# Side-chain changes in a minibinder against outer membrane protein H

This site on outer membrane protein H, from Gammaproteobacteria, posed a problem of mixed chemistry. Its helices offered hydrophobic side chains scattered among amides, hydroxyls and charges, so a binder had to cover the greasy patches without stranding polar groups. All structures and binding outcomes here were computed predictions, not measurements.

Target sequence: MRKTWPLILFLFGWILPISNSCAEGKIGYVDMNALINQSPQILAANQTLTTEFEEQNNRISQQEADLQLLENTISKEGNFMTPDKLLELQERTRILDRQVRRAKEDMKDSITIRNSQLVDDVQNKIKTVVAEYAEANGYDAILINAILYANKNIDITDEILQKLRADYSSGE

Starting 76-residue binder: DEISYDEAIEIFNEAIAQFIKGDPEEAVKLLQRLADNENEEIRSIVKKLASIFLSLLPDDEDSREIKRKLKEIIRR

Structure prediction before any mutation:
């Protein structure tokens, strides 16, 4: 039935290499918290956050200074004012106090939302870089969730962090 | 001791997270570690963030010492 097929290969003295079977599944691991917290992309995100809120913060700081001045004036000079003047300053103080408290709450809420958006953008960039690295290096899956143990051989966190630094330097 | 650029990035991001989480005292401790960092980019961001934290804190007795520390950071 089988006749000479194997013998033909041997006759040339150079058997073609027996190729290996397909590789077994290759699994990698990344510490996503380390990547987010140590990447230059998160520093850029934080810089964007502080710059976007700088003007609003300056307005609140000025309003707080004005409020403190009114409170000090009433405290130190209130007994020497006419009743009408004292009432006027007390009303201005109450209105400014409410405006300052509302402005602080609004800025805090806006910062919380904006920070979440910027962190999500960094996470999406990291996921893209991890996927590109995994494809280029033959990984079948990359684990990012809590695991009890990861061998250093499967931990690619430092390699991904180096790639993120390179992308940042090139304007990615 | 010297805090490296990579360590400074981590500390700065954690300071923001701690403040948003509602722990301003820990956030300020983290910023204090960066106030004299040799990198001008880091120092600039730290000052801007300290100013924002200062504005967001309530005007009460519990925040007085935290606000004093933030003002010190801003003045550097």
């Amino acid at each position: 039935m089988r006749k000479t097929w194997p013998l033909i290969l041997f006759l040339f003295g150079w058997i073609l290499p027996i190729s290996n079977s397909c590789a077994e599944g290759k699994i990698g691991y990344v510490d996503m918290n380390a990547l987010i917290n140590q990447s230059p992309q998160i520093l850029a995100a934080n810089q964007t956050l502080t710059t976007e809120f700088e003007e609003q913060n300056n307005r609140i700081s000025q309003q707080e200074a004005d409020l403190q001045l009114l409170e000090n004036t009433i405290s130190k000079e209130g007994n020497f004012m006419t009743p009408d003047k004292l009432l006027e300053l007390q009303e201005r103080t109450r209105i400014l106090d409410r405006q300052v408290r509302r402005a602080k709450e609004d800025m805090k809420d806006s910062i919380t939302i904006r920070n979440s958006q910027l962190v999500d953008d960094v996470q999406n960039k990291i996921k893209t870089v991890v996927a590109e690295y995994a494809e280029a290096n033959g990984y079948d899956a990359i684990l990012i969730n809590a695991i009890l143990y990861a061998n250093k051989n499967i931990d690619i966190t430092d390699e991904i962090l180096q790639k993120l630094r390179a992308d940042y330097s090139s304007g990615e | 001791d010297e805090i490296s650029y990579d360590e400074a990035i981590e500390i700065f991001n954690e300071a923001i997270a701690q403040f948003i989480k509602g722990d301003p005292e820990e956030a300020v401790k983290l910023l204090q570690r960066l106030a004299d960092n040799e990198n001008e980019e880091i120092r600039s961001i730290v000052k801007k963030l300290a100013s924002i934290f200062l504005s967001l804190l309530p005007d009460d007795e519990d925040s007085r010492e935290i606000k004093r520390k933030l003002k010190e950071i801003i003045r550097r």

Each design was built on the best binder so far, the incumbent, and compared with it. Residues belong to the binder unless labelled as the target's.

## Design 1: D60E

With D60E, predicted binding went up, and this design became the incumbent. The change lengthened an acidic loop side chain by a methylene. Neither residue touched the target steadily, so the contacts did not explain the gain.

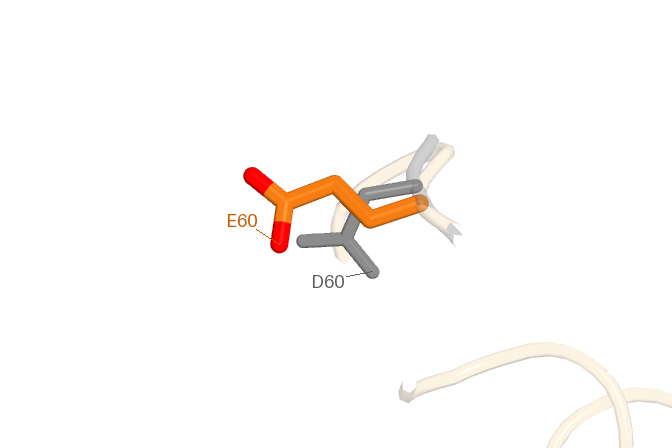
D60E, with no target residue near enough to draw; close-ups show old side chains in gray, new ones in orange and target residues in blue. Here and below, any dashes link polar atoms that lie close in one sampled model; the discussion ignores those that don't recur across predictions.

## Design 2: E41K/I52F

Swapped into the incumbent, E41K/I52F severely impaired modelled binding and was dropped. In helix 3, E41 had hydrogen-bonded to target Q47, while I52 had rested against target T50 and N57. The variant could not be placed reliably. Either the charge reversal or the bulky ring might have spoiled the fit.

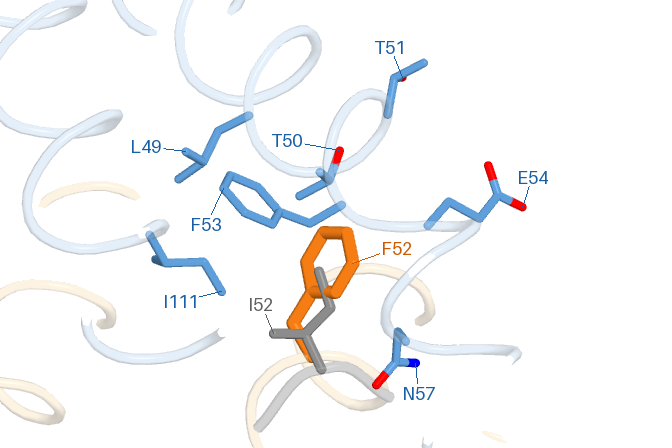
I52F beside target T50, F53, E54 and N57.

## Design 3: D6P

With D6P, the binder was predicted to rank below the incumbent, which stayed. D6, in helix 1, had formed a salt bridge with target R165, whereas proline only grazed target N37, Q38 and R165. Losing the charge pair with little packing in return probably explained the decline.

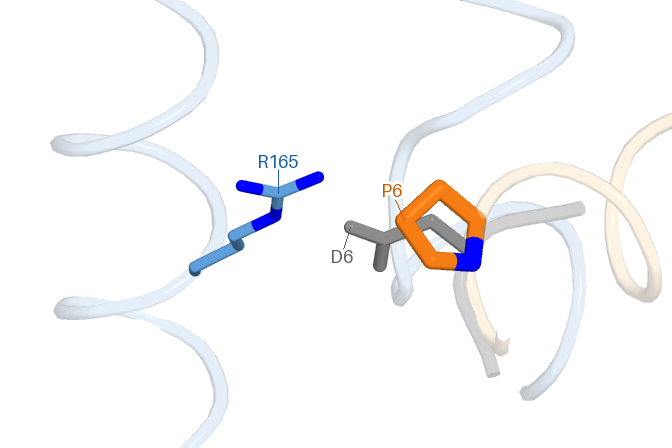
D6P beside target R165.

## Design 4: F12E/N13W

Computed binding fell sharply with F12E/N13W, and the pair was discarded. In helix 1, F12 had lain against target N46, and N13 had hydrogen-bonded to target N37 while touching target I42. No dependable complex emerged afterward. Burying a carboxylate or replacing a small amide with an indole could each have been costly.

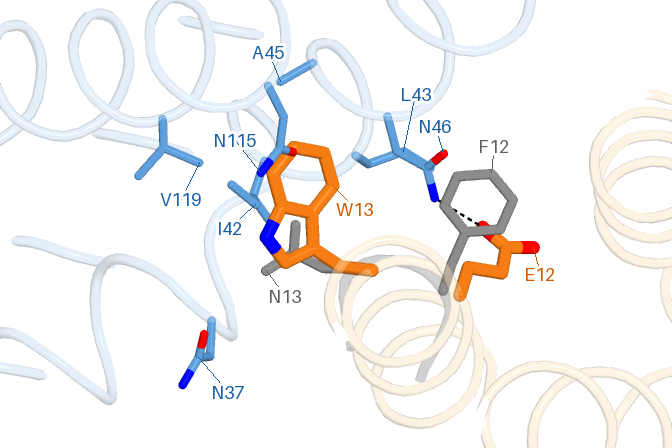
F12E/N13W among target N37, I42, L43 and N46.

## Design 5: K48R

Introduced into the incumbent, K48R greatly weakened predicted binding and was rejected. K48, in helix 3, had leaned on target T50, but the arginine variant had no trustworthy placement. Since the charge was conserved, the broader guanidinium group may have fitted poorly.

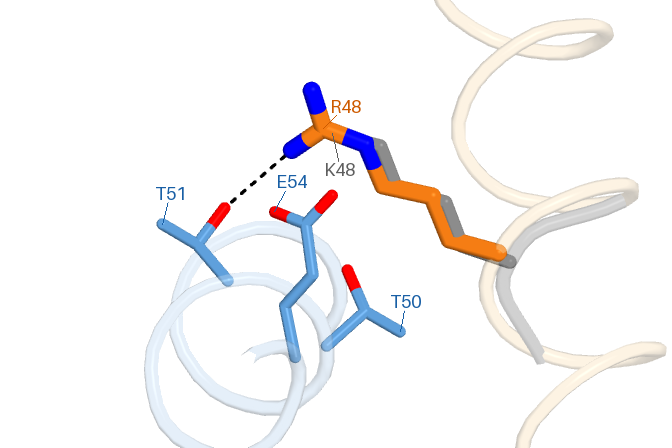
K48R beside target T50, T51 and E54.

## Design 6: E10Y

The E10Y binder ranked below the incumbent in the predictions and was set aside. Tyrosine preserved this helix 1 position's packing against target N37 but lost the hydrogen bond between their backbones. The ring may have nudged the main chains out of alignment.

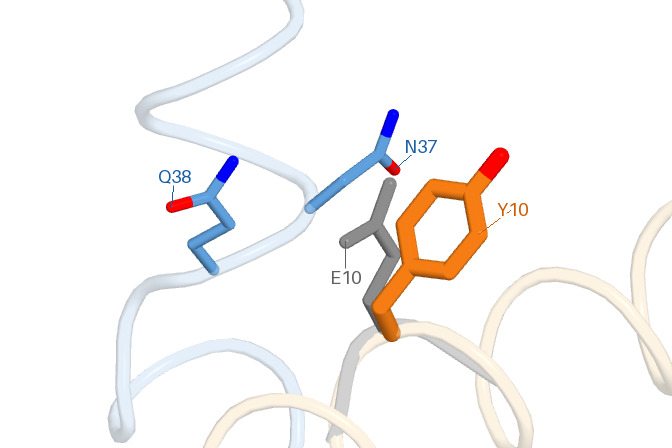
E10Y beside target N37 and Q38.

## Design 7: S55T

Modelled binding rose with S55T, which was carried forward. In helix 3, S55 had hydrogen-bonded to target N57 and made a backbone hydrogen bond with target K104. Threonine kept these, bonded to target S61, and nestled against target I60, K104 and M107. Its extra methyl probably supplied hydrophobic contact while the hydroxyl still served polar partners. Elsewhere, I42 lost contact with target L43.

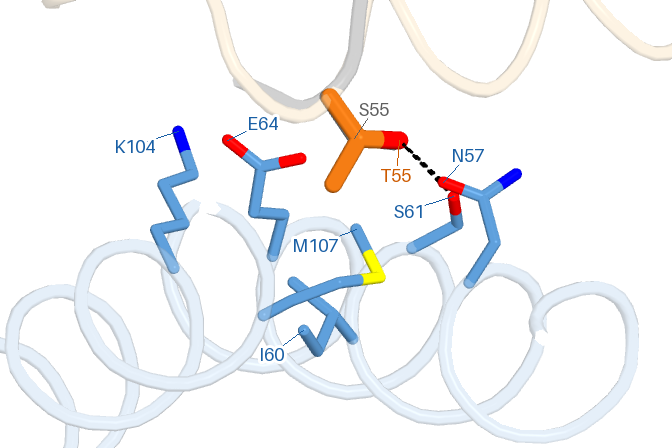
S55T among target N57, I60, S61, K104 and M107.

## Design 8: E10D/N13D

Placed in the incumbent, E10D/N13D badly impaired computed binding and was not kept. E10 had by then only brushed target N37 and Q38; D10 made a backbone hydrogen bond with target N37, and I9 gained contact with target Q38. D13, however, lost its hydrogen bond to target N37 while still touching target I42. Aspartate lacks asparagine's side-chain donor, a plausible cause, although neither change was tested alone.

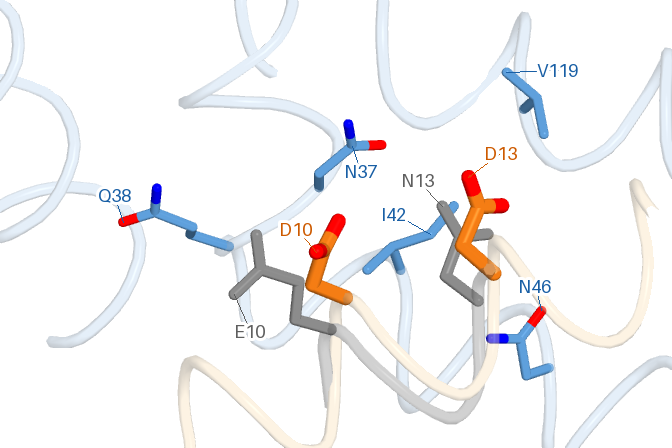
E10D/N13D near target N37, Q38 and I42.

## Design 9: I9V/I45V

With I9V/I45V, the binder was expected to rank below the incumbent, so both isoleucines stayed. In helix 1, V9 still reached target L43 but no longer target P40. In helix 3, position 45 met target Q47 before and after. Trimming a carbon from each side chain may have loosened the packing.

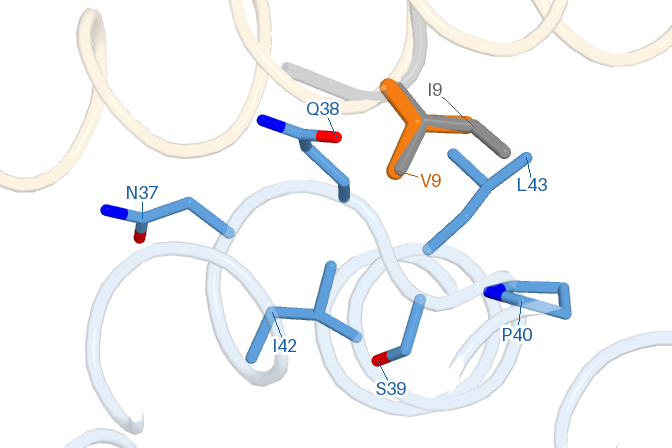
I9V near target Q38, P40 and L43.

## Design 10: S51T/I52S

Predicted binding dropped steeply with S51T/I52S, and the incumbent stood. In helix 3, S51 had hydrogen-bonded to target N57, and I52 had covered target T50 and N57. The variant's position on the target was uncertain. Both larger and smaller replacements for I52 had now accompanied large losses, suggesting a snug fit, but each had come with another change.

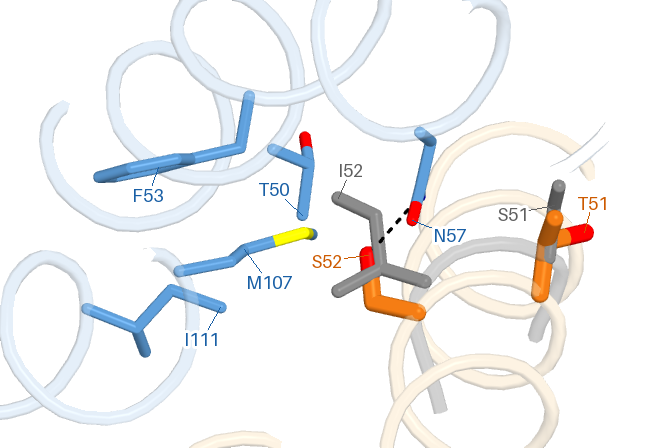
S51T/I52S near target T50, F53 and N57.

## Design 11: I20L

Swapped into the incumbent, I20L boosted modelled binding and was retained. Both isomers sat against target N115 from helix 1. Elsewhere, I9 gained contact with target Q38, and K48 lost a salt bridge with target E54. Leucine's greater helix propensity may have helped, but the contacts gave no clear explanation.

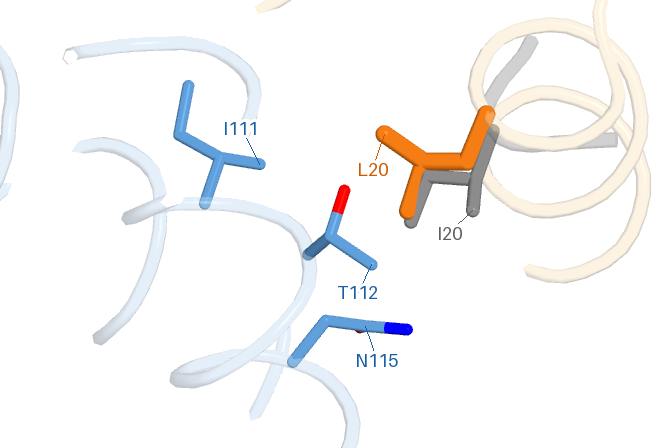
I20L beside target I111, T112 and N115.

## Design 12: E2N/I45T

With E2N/I45T, the binder was predicted to outrank the incumbent, and replaced it. Loop position 2 had no lasting target contact in either form. In helix 3, I45 had touched target L43 and Q47; threonine gave up the former and added a hydrogen bond to the latter. A hydroxyl plausibly suited that amide, although a contribution from E2N could not be excluded.

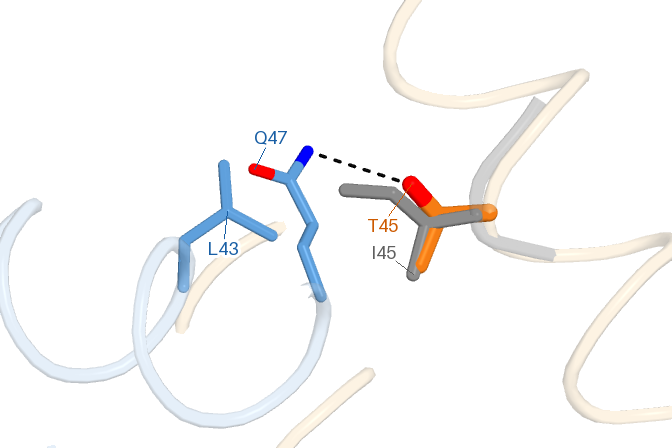
I45T beside target L43 and Q47.

## Design 13: L20N

Computed binding went far down with L20N, so leucine remained. Asparagine lost helix 1's steady contact with target N115, suggesting that nonpolar bulk served better here even opposite an amide. Elsewhere, E10 gained packing and a hydrogen bond with target Q38, and N13's hydrogen bond moved to the backbone of target N37.

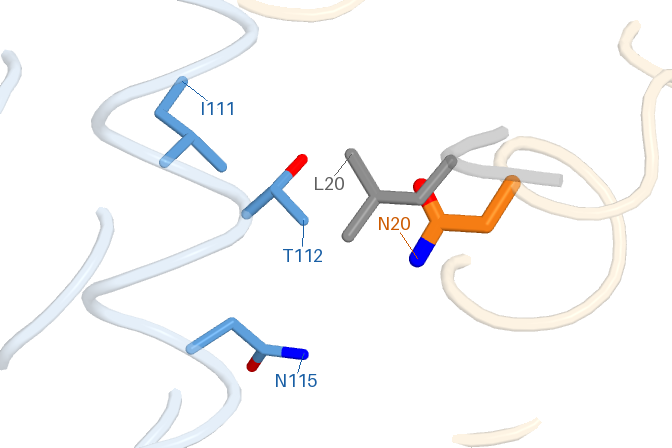
L20N beside target I111, T112 and N115.

## Design 14: D6P/F12Q

Added to the incumbent, D6P/F12Q strengthened predicted binding, and both helix 1 changes were kept. P6 traded the salt bridge with target R165 for packing against target Q38. Position 12 exchanged contact with target L43 for a hydrogen bond to target N46. Meanwhile, E41 left target Q47 to touch target L43 and hydrogen-bond to target Y168, and T45 lost its hydrogen bond to target Q47 but met target N46.

D6P alone had hurt an earlier incumbent, so its effect may have depended on context. Amide pairing at Q12 and the wider rearrangement were both plausible contributors.

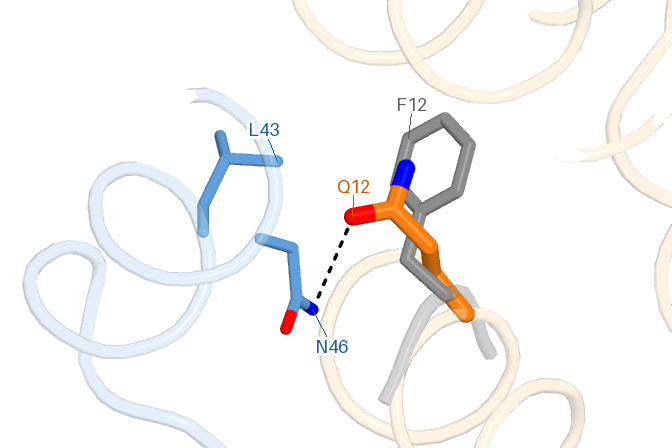
F12Q beside target L43 and N46.

## Design 15: A17Q

With A17Q, the binder ranked about level with the incumbent in the predictions, and the change was not adopted. A17, in helix 1, had lacked a steady target contact, and glutamine merely skimmed target N115, probably too lightly to matter. E41 regained its packing and hydrogen bond with target Q47.

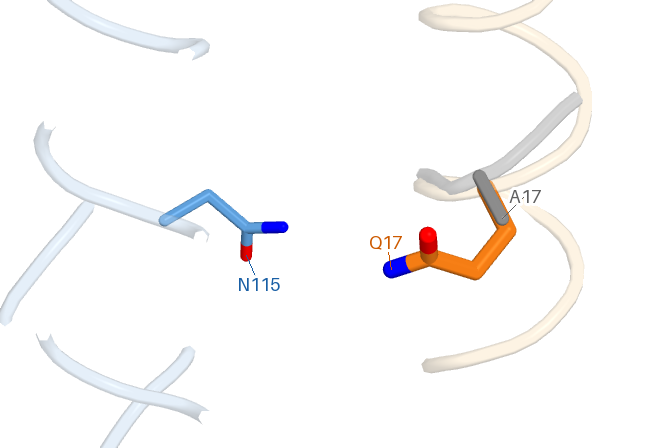
A17Q beside target N115.

## The final design

Design 14 was the overall best, predicted to bind far better than the starting design. It carried E2N/D6P/F12Q/I20L/I45T/S55T/D60E.

Final sequence: DNISYPEAIEIQNEAIAQFLKGDPEEAVKLLQRLADNENEEIRSTVKKLASIFLTLLPDEEDSREIKRKLKEIIRR

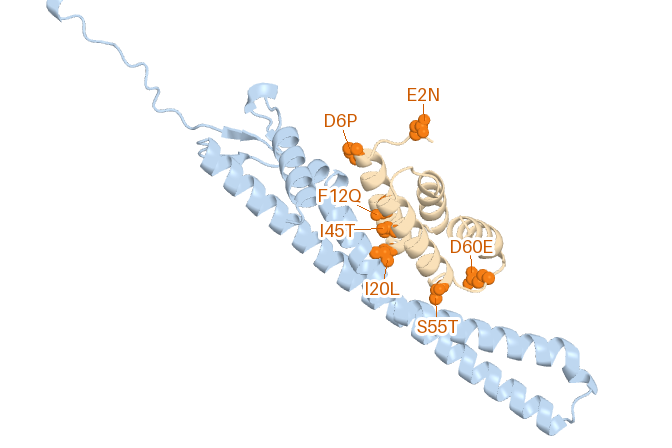
The final complex, with the target pale blue, the binder pale orange and side chains that differ from the start as orange spheres.

## What this target wanted from a binder

Helices 1 and 3 carried the modelled interface. On helix 1, the predictions favored aliphatic side chains at I9, against target L43, and L20, against target N115. They also favored amides at Q12 and N13 for hydrogen bonds to target N46 and N37, with glutamate retained at position 10.

On helix 3, they favored E41 near target Y168, K48 and I52 against target T50, and small hydroxyl residues at T45, S51 and T55. T55 was the clearest example of pairing hydrogen bonds with compact packing. Preferences at positions 9, 12, 13, 41, 45, 51 and 52 rested on paired changes and were less certain.

The predictions argued against tyrosine at position 10, asparagine at 20 and arginine at 48, and against giving up the D6 salt bridge without compensating contacts. More tentatively, they disfavored replacing N13, resizing I52 or reversing the charge of E41.